# Reading the interface between a minibinder and a DUF1653 protein

One leucine on the target meets the starting binder in two ways: its side chain lies against a binder strand, while its backbone takes a hydrogen bond from the binder helix. The target is a DUF1653 domain-containing protein from Sellimonas, and its partner is a 75-residue minibinder. All structures and binding effects described here are computed predictions, not laboratory measurements.

Target sequence: MGREIPEKGQYYRHFEGEIYRILAVARHTETLEELVIYEGMYGDHPVYAKPLPMFMSKAEPGKFPESSQEYLFEKIAEPNEGCPFQPDRKEGKSHEDDEKSVQLLLAFLELGKNEEKLAFLQRHRSELDDQLLESIAQSLDFTEKSGDLYFRILDIEKYLQTLIKYERRR

Starting binder: RLRILLRLLSRREGELEYELEVRDVDEDGNPVASMRVRFRVSARRGGVKSAIFMIIQLVVRLYRRMRRARRRRAQ

In silico complex, binder last:
Amino acid sequence: MGREIPEKGQYYRHFEGEIYRILAVARHTETLEELVIYEGMYGDHPVYAKPLPMFMSKAEPGKFPESSQEYLFEKIAEPNEGCPFQPDRKEGKSHEDDEKSVQLLLAFLELGKNEEKLAFLQRHRSELDDQLLESIAQSLDFTEKSGDLYFRILDIEKYLQTLIKYERRR
Amino acid sequence: RLRILLRLLSRREGELEYELEVRDVDEDGNPVASMRVRFRVSARRGGVKSAIFMIIQLVVRLYRRMRRARRRRAQ
């Protein structure tokens, strides 16, 4: 009937088959909306966030007819397939770089004008990493191509130049 | 003007708690609207950076949608 609220440390299977682990349930202090924060138990353990009602929702009928799962995410007792036993993913000496990357993201998101965003990217090219650039692209609703970091940066800058050109013609 | 603040609230035994605040300020620098979210992240497994980035993106995107809706009403 009523489903349990996800709790940190629990594992869930997405109806597409991938396994996720709950990292946190966050609360929006203004609206009191709760967000489920979870990581994929694959690859580099990508982290996602989804509003609690959406996380608890039913899977769309017919989207994956091979799935026997009623809900988008269903709780499982332990991971038992598709994901190796907890890989050792110790980062070397990346703590300082992580803090810098967070501050760069915050600074970028504060910018209102596309000209400022372009200048920011040009100024900080050597300080961008894959995750930071991915977040920047998402903030611009820009669909990235797979590829070398340098060319991904240039692609985003070109996109911004195009946006700036259209703004000036008005 | 948008201002975005991330603050570490506590750190214990591989768990970090943050507060993210997105605020809009007027020409004089006074806050006119804001959104705050608190969340915890496990530092034991890596992925803290990814979690923080994801949450920042979701909150800012939500805030901008709300701000856009407000501006349409105000015009």
């Amino acid at each position: 009937m009523g489903r349990e609220i996800p709790e940190k440390g629990q594992y869930y299977r997405h109806f597409e088959g991938e396994i996720y682990r709950i990292l946190a349930v966050a609360r929006h202090t203004e609206t009191l909306e709760e967000l489920v924060i979870y990581e994929g138990m694959y690859g580099d353990h990508p982290v996602y966030a989804k509003p609690l009602p959406m996380f608890m929702s039913k899977a769309e009928p017919g989207k994956f007819p091979e799935s026997s799962q009623e809900y988008l995410f269903e709780k499982i007792a332990e991971p038992n397939e598709g994901c190796p036993f907890q890989p050792d993913r110790k980062e070397g000496k990346s703590h300082e770089d992580d803090e810098k990357s967070v501050q760069l993201l915050l600074a970028f998101l504060e910018l209102g004008k596309n000209e400022e965003k372009l200048a920011f990217l040009q100024r900080h090219r050597s300080e961008l990493d894959d995750q930071l650039l991915e977040s920047i692209a998402q903030s611009l609703d820009f669909t990235e191509k797979s590829g070398d970091l340098y060319f991904r940066i240039l692609d985003i800058e070109k996109y911004l130049q195009t946006l700036i050109k259209y703004e000036r013609r008005r | 003007r948008l201002r975005i603040l991330l603050r570490l609230l506590s750190r214990r035994e591989g768990e970090l708690e943050y507060e993210l605040e997105v605020r809009d300020v007027d020409e004089d620098g006074n806050p006119v609207a804001s959104m705050r979210v608190r969340f915890r992240v496990s530092a034991r497994r890596g992925g803290v950076k990814s979690a923080i980035f994801m949450i920042i993106q979701l909150v800012v995107r939500l805030y901008r949608r709300m701000r856009r809706a407000r501006r349409r009403r105000a015009q």

That leucine is Leu109, part of a helical, hydrophobic surface with target Val102, Leu105 and Leu106. Each mutant is made from and compared with the template, meaning the best design so far.

## The binder strands and adjoining loop

We begin with binder Glu15 to Leu, in the second strand, and Arg45 to Pro, in a loop. Neither original residue holds a target contact. Is there any binding penalty?

Prediction: None, and no bonus either. Pro45 grazes target Asp88 and binder Lys49 gains a hydrogen bond to target Ser101, apparently to little effect. Neither edit is kept.

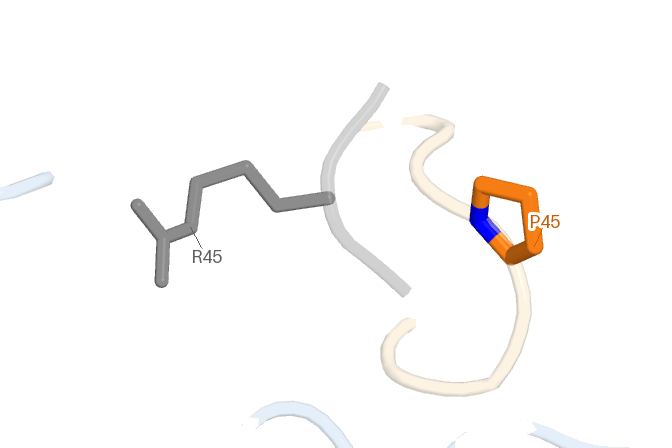
Arg45 to Pro, with the old binder laid onto the new pose, the old side chain gray and the new orange; target residues, blue elsewhere, are too distant to draw. The close-ups each come from a single predicted structure, whose polar contacts are dashed; the description keeps to bonds found in a majority of the models.

Binder Ile4, in the first strand, rests against target Leu106, Leu109 and Glu110, and its backbone hydrogen-bonds to Glu110. Could you say whether the binder attaches better after Ile4 to His?

Prediction: No, it attaches far less well, so Ile4 stays. The mutant cannot be placed reliably on the target. A polar ring is probably a poor substitute for a branched hydrocarbon between leucines.

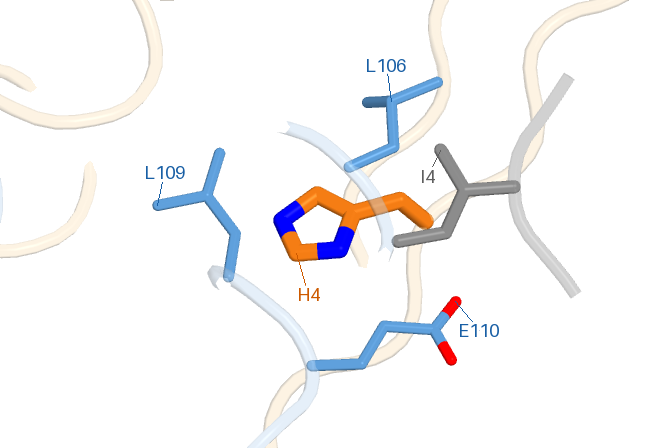
Ile4 to His, with target Leu106, Leu109 and Glu110.

Along the same strand, binder Leu6 only brushes target Val102 and Leu106. Would binding be better or worse after Leu6 to Val?

Prediction: Much worse, with no trustworthy bound arrangement, and Leu6 stays. Such light contacts hardly explain the loss, though the longer leucine may support the binder's own fold.

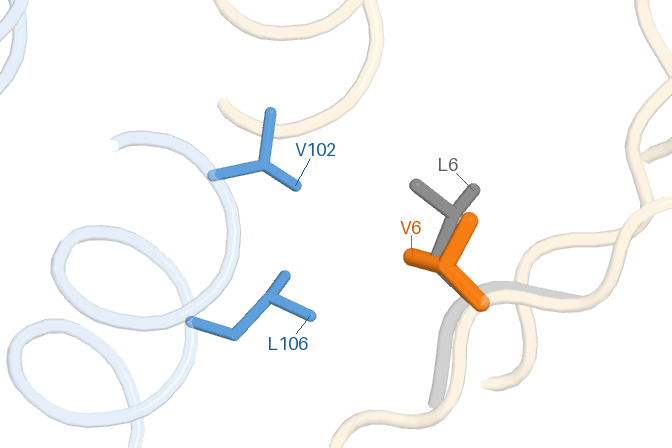
Leu6 to Val, laid onto the earlier pose, with target Val102 and Leu106.

Now take binder Arg45 to Pro alone, where the arginine has no lasting target partner. Suppose a colleague thinks this mutant binds more poorly than the template. Do you agree?

Prediction: Binding is comparable, and the edit is set aside. The hydrogen bond from binder Lys49 to target Ser101 reappears, but the proline itself holds no contact, which may explain the tolerance.

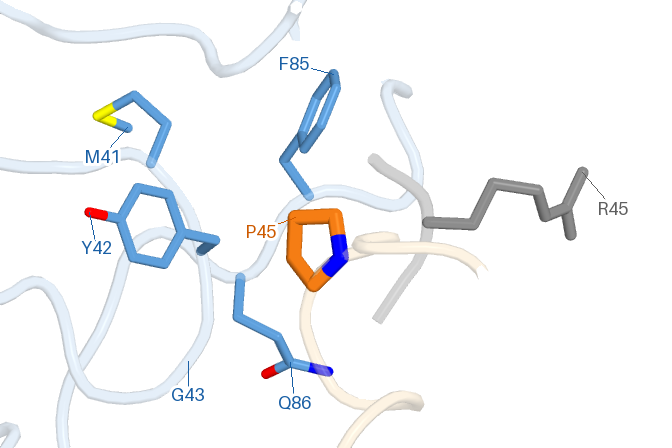
Arg45 to Pro, overlaid in the new pose, with target Tyr42, Gly43, Phe85 and Gln86.

Binder Glu19 to Ser and Arg38 to Tyr alter the second and third strands, at positions without steady target contacts. Is this mutant predicted to bind more strongly?

Prediction: No, it appears comparable. The binder shifts, but neither new side chain engages the target, and the template stands.

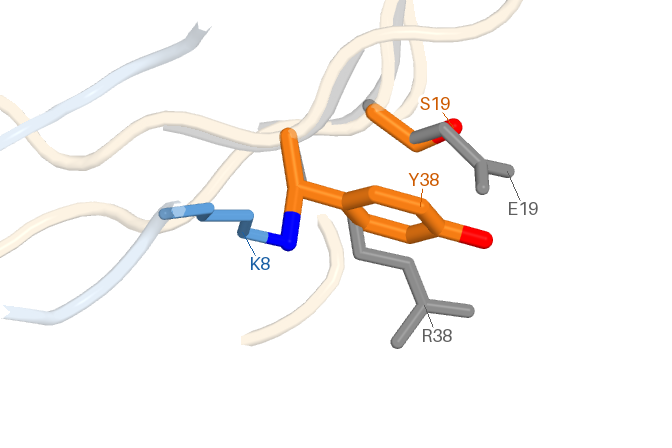
Arg38 to Tyr and Glu19 to Ser, overlaid in the new pose, with target Lys8.

## The binder helix and the strands beside it

On the binder helix, Lys49 lies against target Asp98 and Gln131 and forms salt bridges with Asp98 and Asp129. Does Lys49 to Glu carry a binding penalty?

Prediction: Yes, a large one, and Lys49 stays. No dependable pose emerges. The likely cause is that a carboxylate facing these aspartates turns attraction into repulsion.

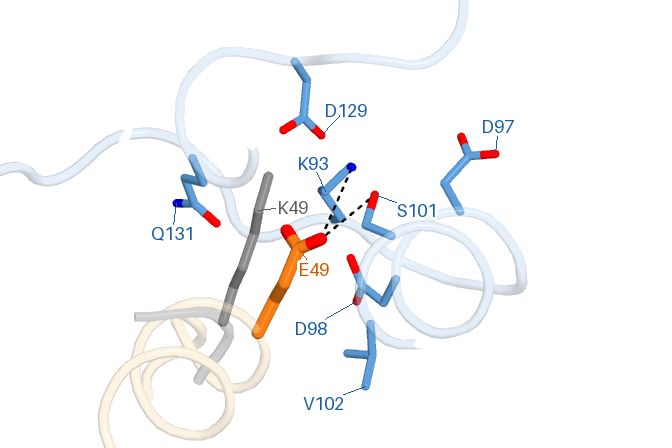
Lys49 to Glu, with target residues including Asp98, Ser101, Asp129 and Gln131.

Farther along the helix, binder Val60 just reaches target Leu109. Would you say the binder attaches better after Val60 to Ile?

Prediction: No, about as before. The larger isoleucine sits more fully against Leu109, but valine seems to supply enough hydrophobic surface already, and it is retained.

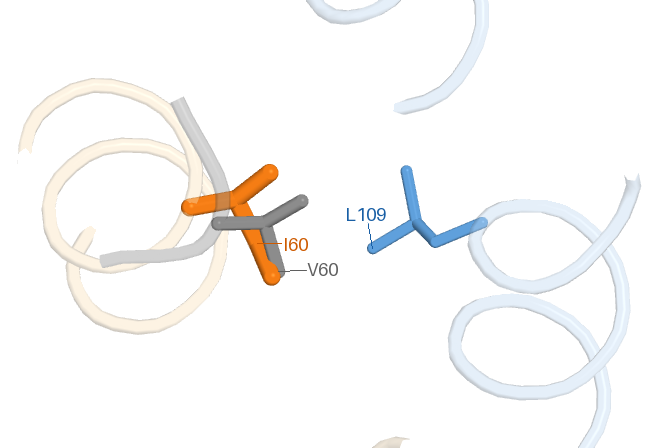
Val60 to Ile, with target Leu109.

Binder Phe53 nestles among target Ser101, Val102, Leu105, Gln131 and Leu132. Is binding better or worse after Phe53 to Met?

Prediction: Better, and this mutant becomes the template. Methionine meets the same residues, but the binder moves. Its Gln57 gains a hydrogen bond to target Gln138, its Val60 settles against Leu109, and its Arg61 meets target Ser139. In exchange, binder Ile52 leaves Val102, and Gln57 loses its hydrogen bond to the backbone of target Ser135. A flexible hydrophobic chain may let the helix seat itself in a way that a rigid ring prevents.

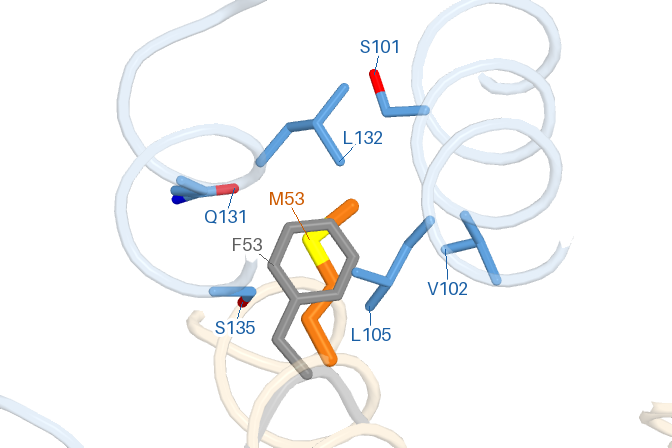
Phe53 to Met, with target Ser101, Val102, Leu105, Gln131, Leu132 and Ser135.

In the third strand, binder Arg40 skims target Leu23. Our colleague expects Arg40 to His to weaken binding. What is your opinion?

Prediction: Binding is comparable, and the edit is not kept. The pose changes and histidine finds no steady partner, suggesting that the original contact matters little.

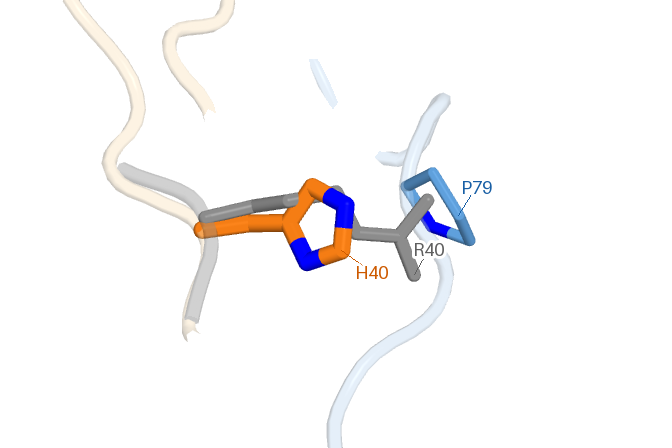
Arg40 to His, overlaid in the new pose, with target Pro79.

Binder Leu2, early in the first strand, lightly touches target Leu109 and Glu110. Should the Leu2 to Ile mutant bind more strongly?

Prediction: No, it appears similar, so Leu2 stays. Isoleucine grazes only Glu110, while binder Gln57 gains a hydrogen bond to the backbone of target Ser139. This position is probably too peripheral to distinguish the two isomers.

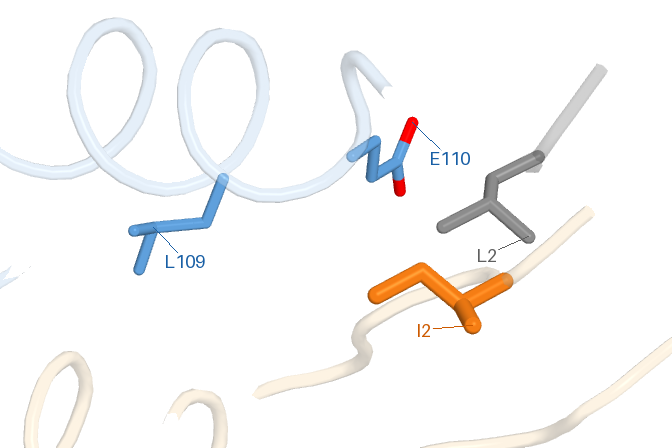
Leu2 to Ile, with target Leu109 and Glu110.

In the template's helix, Gln57 lies against target Leu109 and Gln138 and hydrogen-bonds to the latter. Is there any binding penalty from Gln57 to Val?

Prediction: None; it is a bonus, and Val57 joins Met53 in the template. Valine contacts target Leu105, Ser135, Gln138 and Ser139 in an adjusted pose, while binder Arg64 loses a hydrogen bond to the backbone of target Leu111. Compact nonpolar packing seems worth more here than hydrogen bonds, which must compete with water.

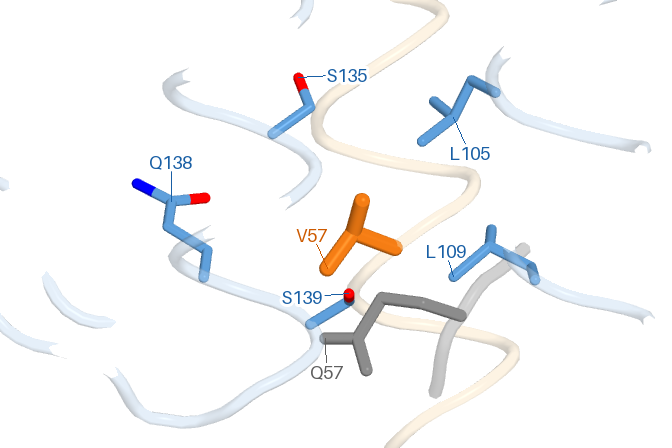
Gln57 to Val, with target Leu105, Leu109, Ser135, Gln138 and Ser139.

One helical turn away, binder Val60 now rests on target Leu109. Can you tell whether the binder attaches better after Val60 to Asn?

Prediction: It attaches far less well, and Val60 stays. Asparagine still meets Leu109, and the shifted binder even regains the contact between its Ile52 and target Val102. Presumably the amide gives up water without finding a polar partner on the leucine, a cost that neither valine nor isoleucine pays.

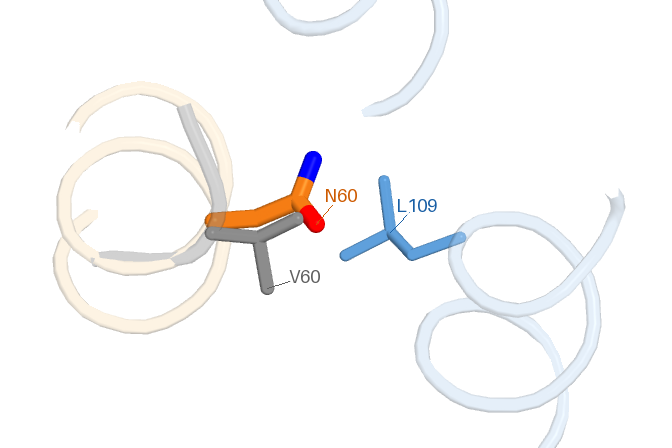
Val60 to Asn, overlaid in the new pose, with target Leu109.

## Across the binder sheet

Binder Arg3 to Lys, in the first strand, comes with Val37 to Ala, in the third. Arg3 brushes target Glu110, and Val37 has no regular target contact. Would this mutant bind better or worse?

Prediction: Neither, it should be similar, and the template is unchanged. Although the pose moves, lysine preserves the charge and the glancing contact, and Ala37 stays off the interface.

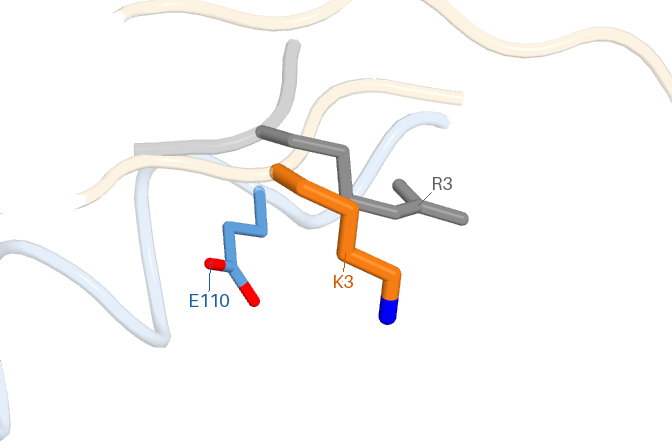
Arg3 to Lys, with target Glu110.

Binder Leu8 to Tyr and Glu21 to Thr change the first and second strands, where neither old residue steadily meets the target. Is our colleague justified in expecting poorer binding?

Prediction: No, the mutant binds more strongly, and both edits enter the template. Tyr8 hydrogen-bonds to target Glu18 and lies against target Pro84 and Gln86. As the binder repositions, its Arg11 forms a backbone hydrogen bond to Glu18, and its Tyr18 and Ile52 meet target Phe85. Thr21 holds no contact, so the tyrosine is the likelier contributor, but a paired change cannot settle that.

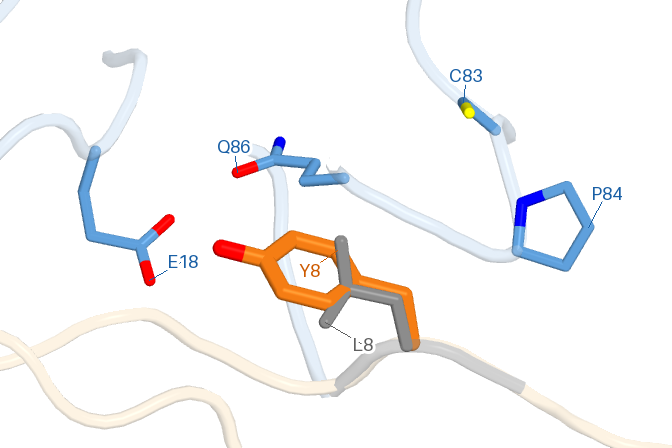
Leu8 to Tyr, overlaid in the new pose, with target Glu18, Cys83, Pro84 and Gln86.

Binder Leu16, in the second strand, has no persistent target contact. Is the Leu16 to Phe mutant predicted to bind more strongly?

Prediction: No, it appears comparable, and Leu16 stays. The new ring finds no partner. The pose shifts and binder Tyr8 lifts off target Pro84 and Gln86, suggesting that this packing is dispensable.

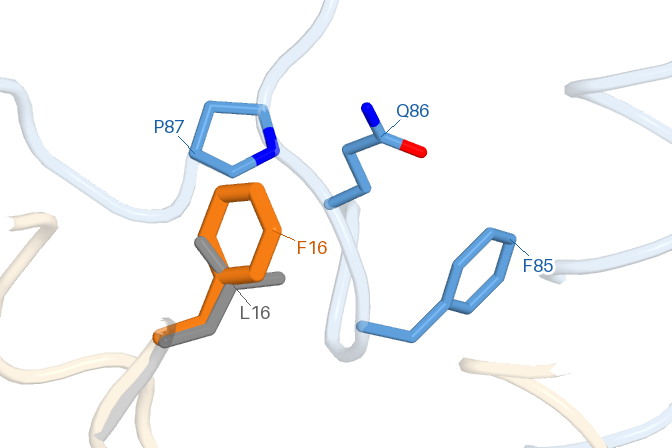
Leu16 to Phe, overlaid in the new pose, with target Phe85, Gln86 and Pro87.

The template's Tyr8 bonds to target Glu18 and leans on Pro84 and Gln86. Does Tyr8 to Gln bring any binding penalty?

Prediction: Yes, a penalty, so Tyr8 stays. Glutamine holds no target contact, and the binder moves, losing the links from its Arg11 to Glu18 and its Tyr18 to Phe85, along with the salt bridge from its Lys49 to Asp98. Since Thr21 is still present, this supports a role for the tyrosine itself, perhaps because its ring holds a hydroxyl within reach of Glu18.

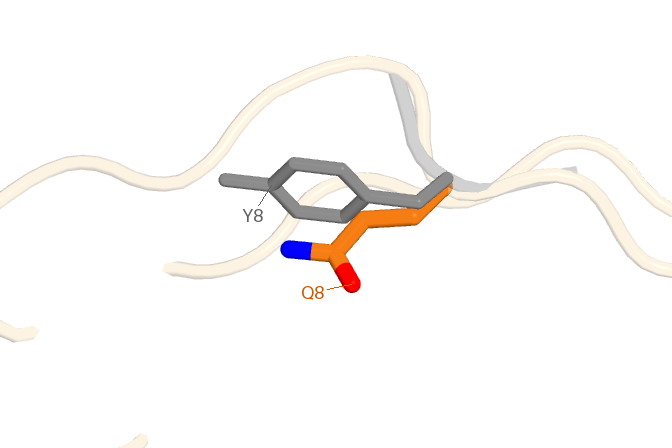
Tyr8 to Gln, overlaid in the new pose, with no target residue near enough to draw.

## The whole interface

The best design carries Leu8 to Tyr, Glu21 to Thr, Phe53 to Met and Gln57 to Val. It is predicted to bind far better than the starting binder, with a confidently modelled interface.

Final binder: RLRILLRYLSRREGELEYELTVRDVDEDGNPVASMRVRFRVSARRGGVKSAIMMIIVLVVRLYRRMRRARRRRAQ

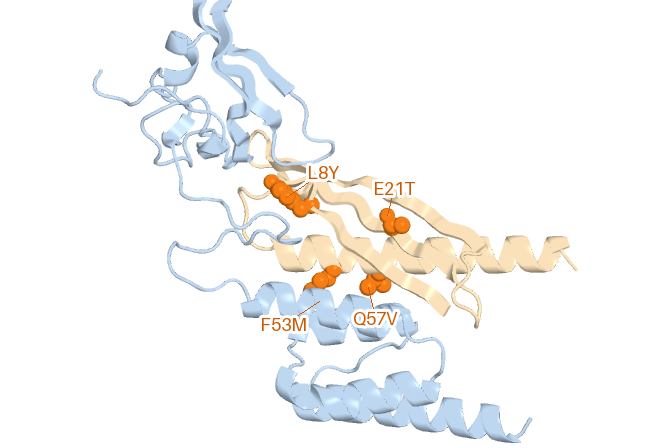
The final complex, with the target pale blue, the binder pale orange and the side chains that differ from the start as orange spheres.

What does this target want? The predictions favor aliphatic or flexible nonpolar side chains against its Val102, Leu105, Leu106 and Leu109. The binder supplies Ile4 from its strand and Met53, Val57 and valine or isoleucine at position 60 from its helix, alongside the untested Ile56. Around that core, they favor a positive charge at binder position 49, facing target Asp98 and Asp129, and a tyrosine at position 8, reaching target Glu18.

They argue against polar replacements at binder positions 4 and 60, charge reversal at 49, glutamine at 8, and shortening Leu6 to valine, however light its contacts look. Most other edits at the margins leave predicted binding about where it is.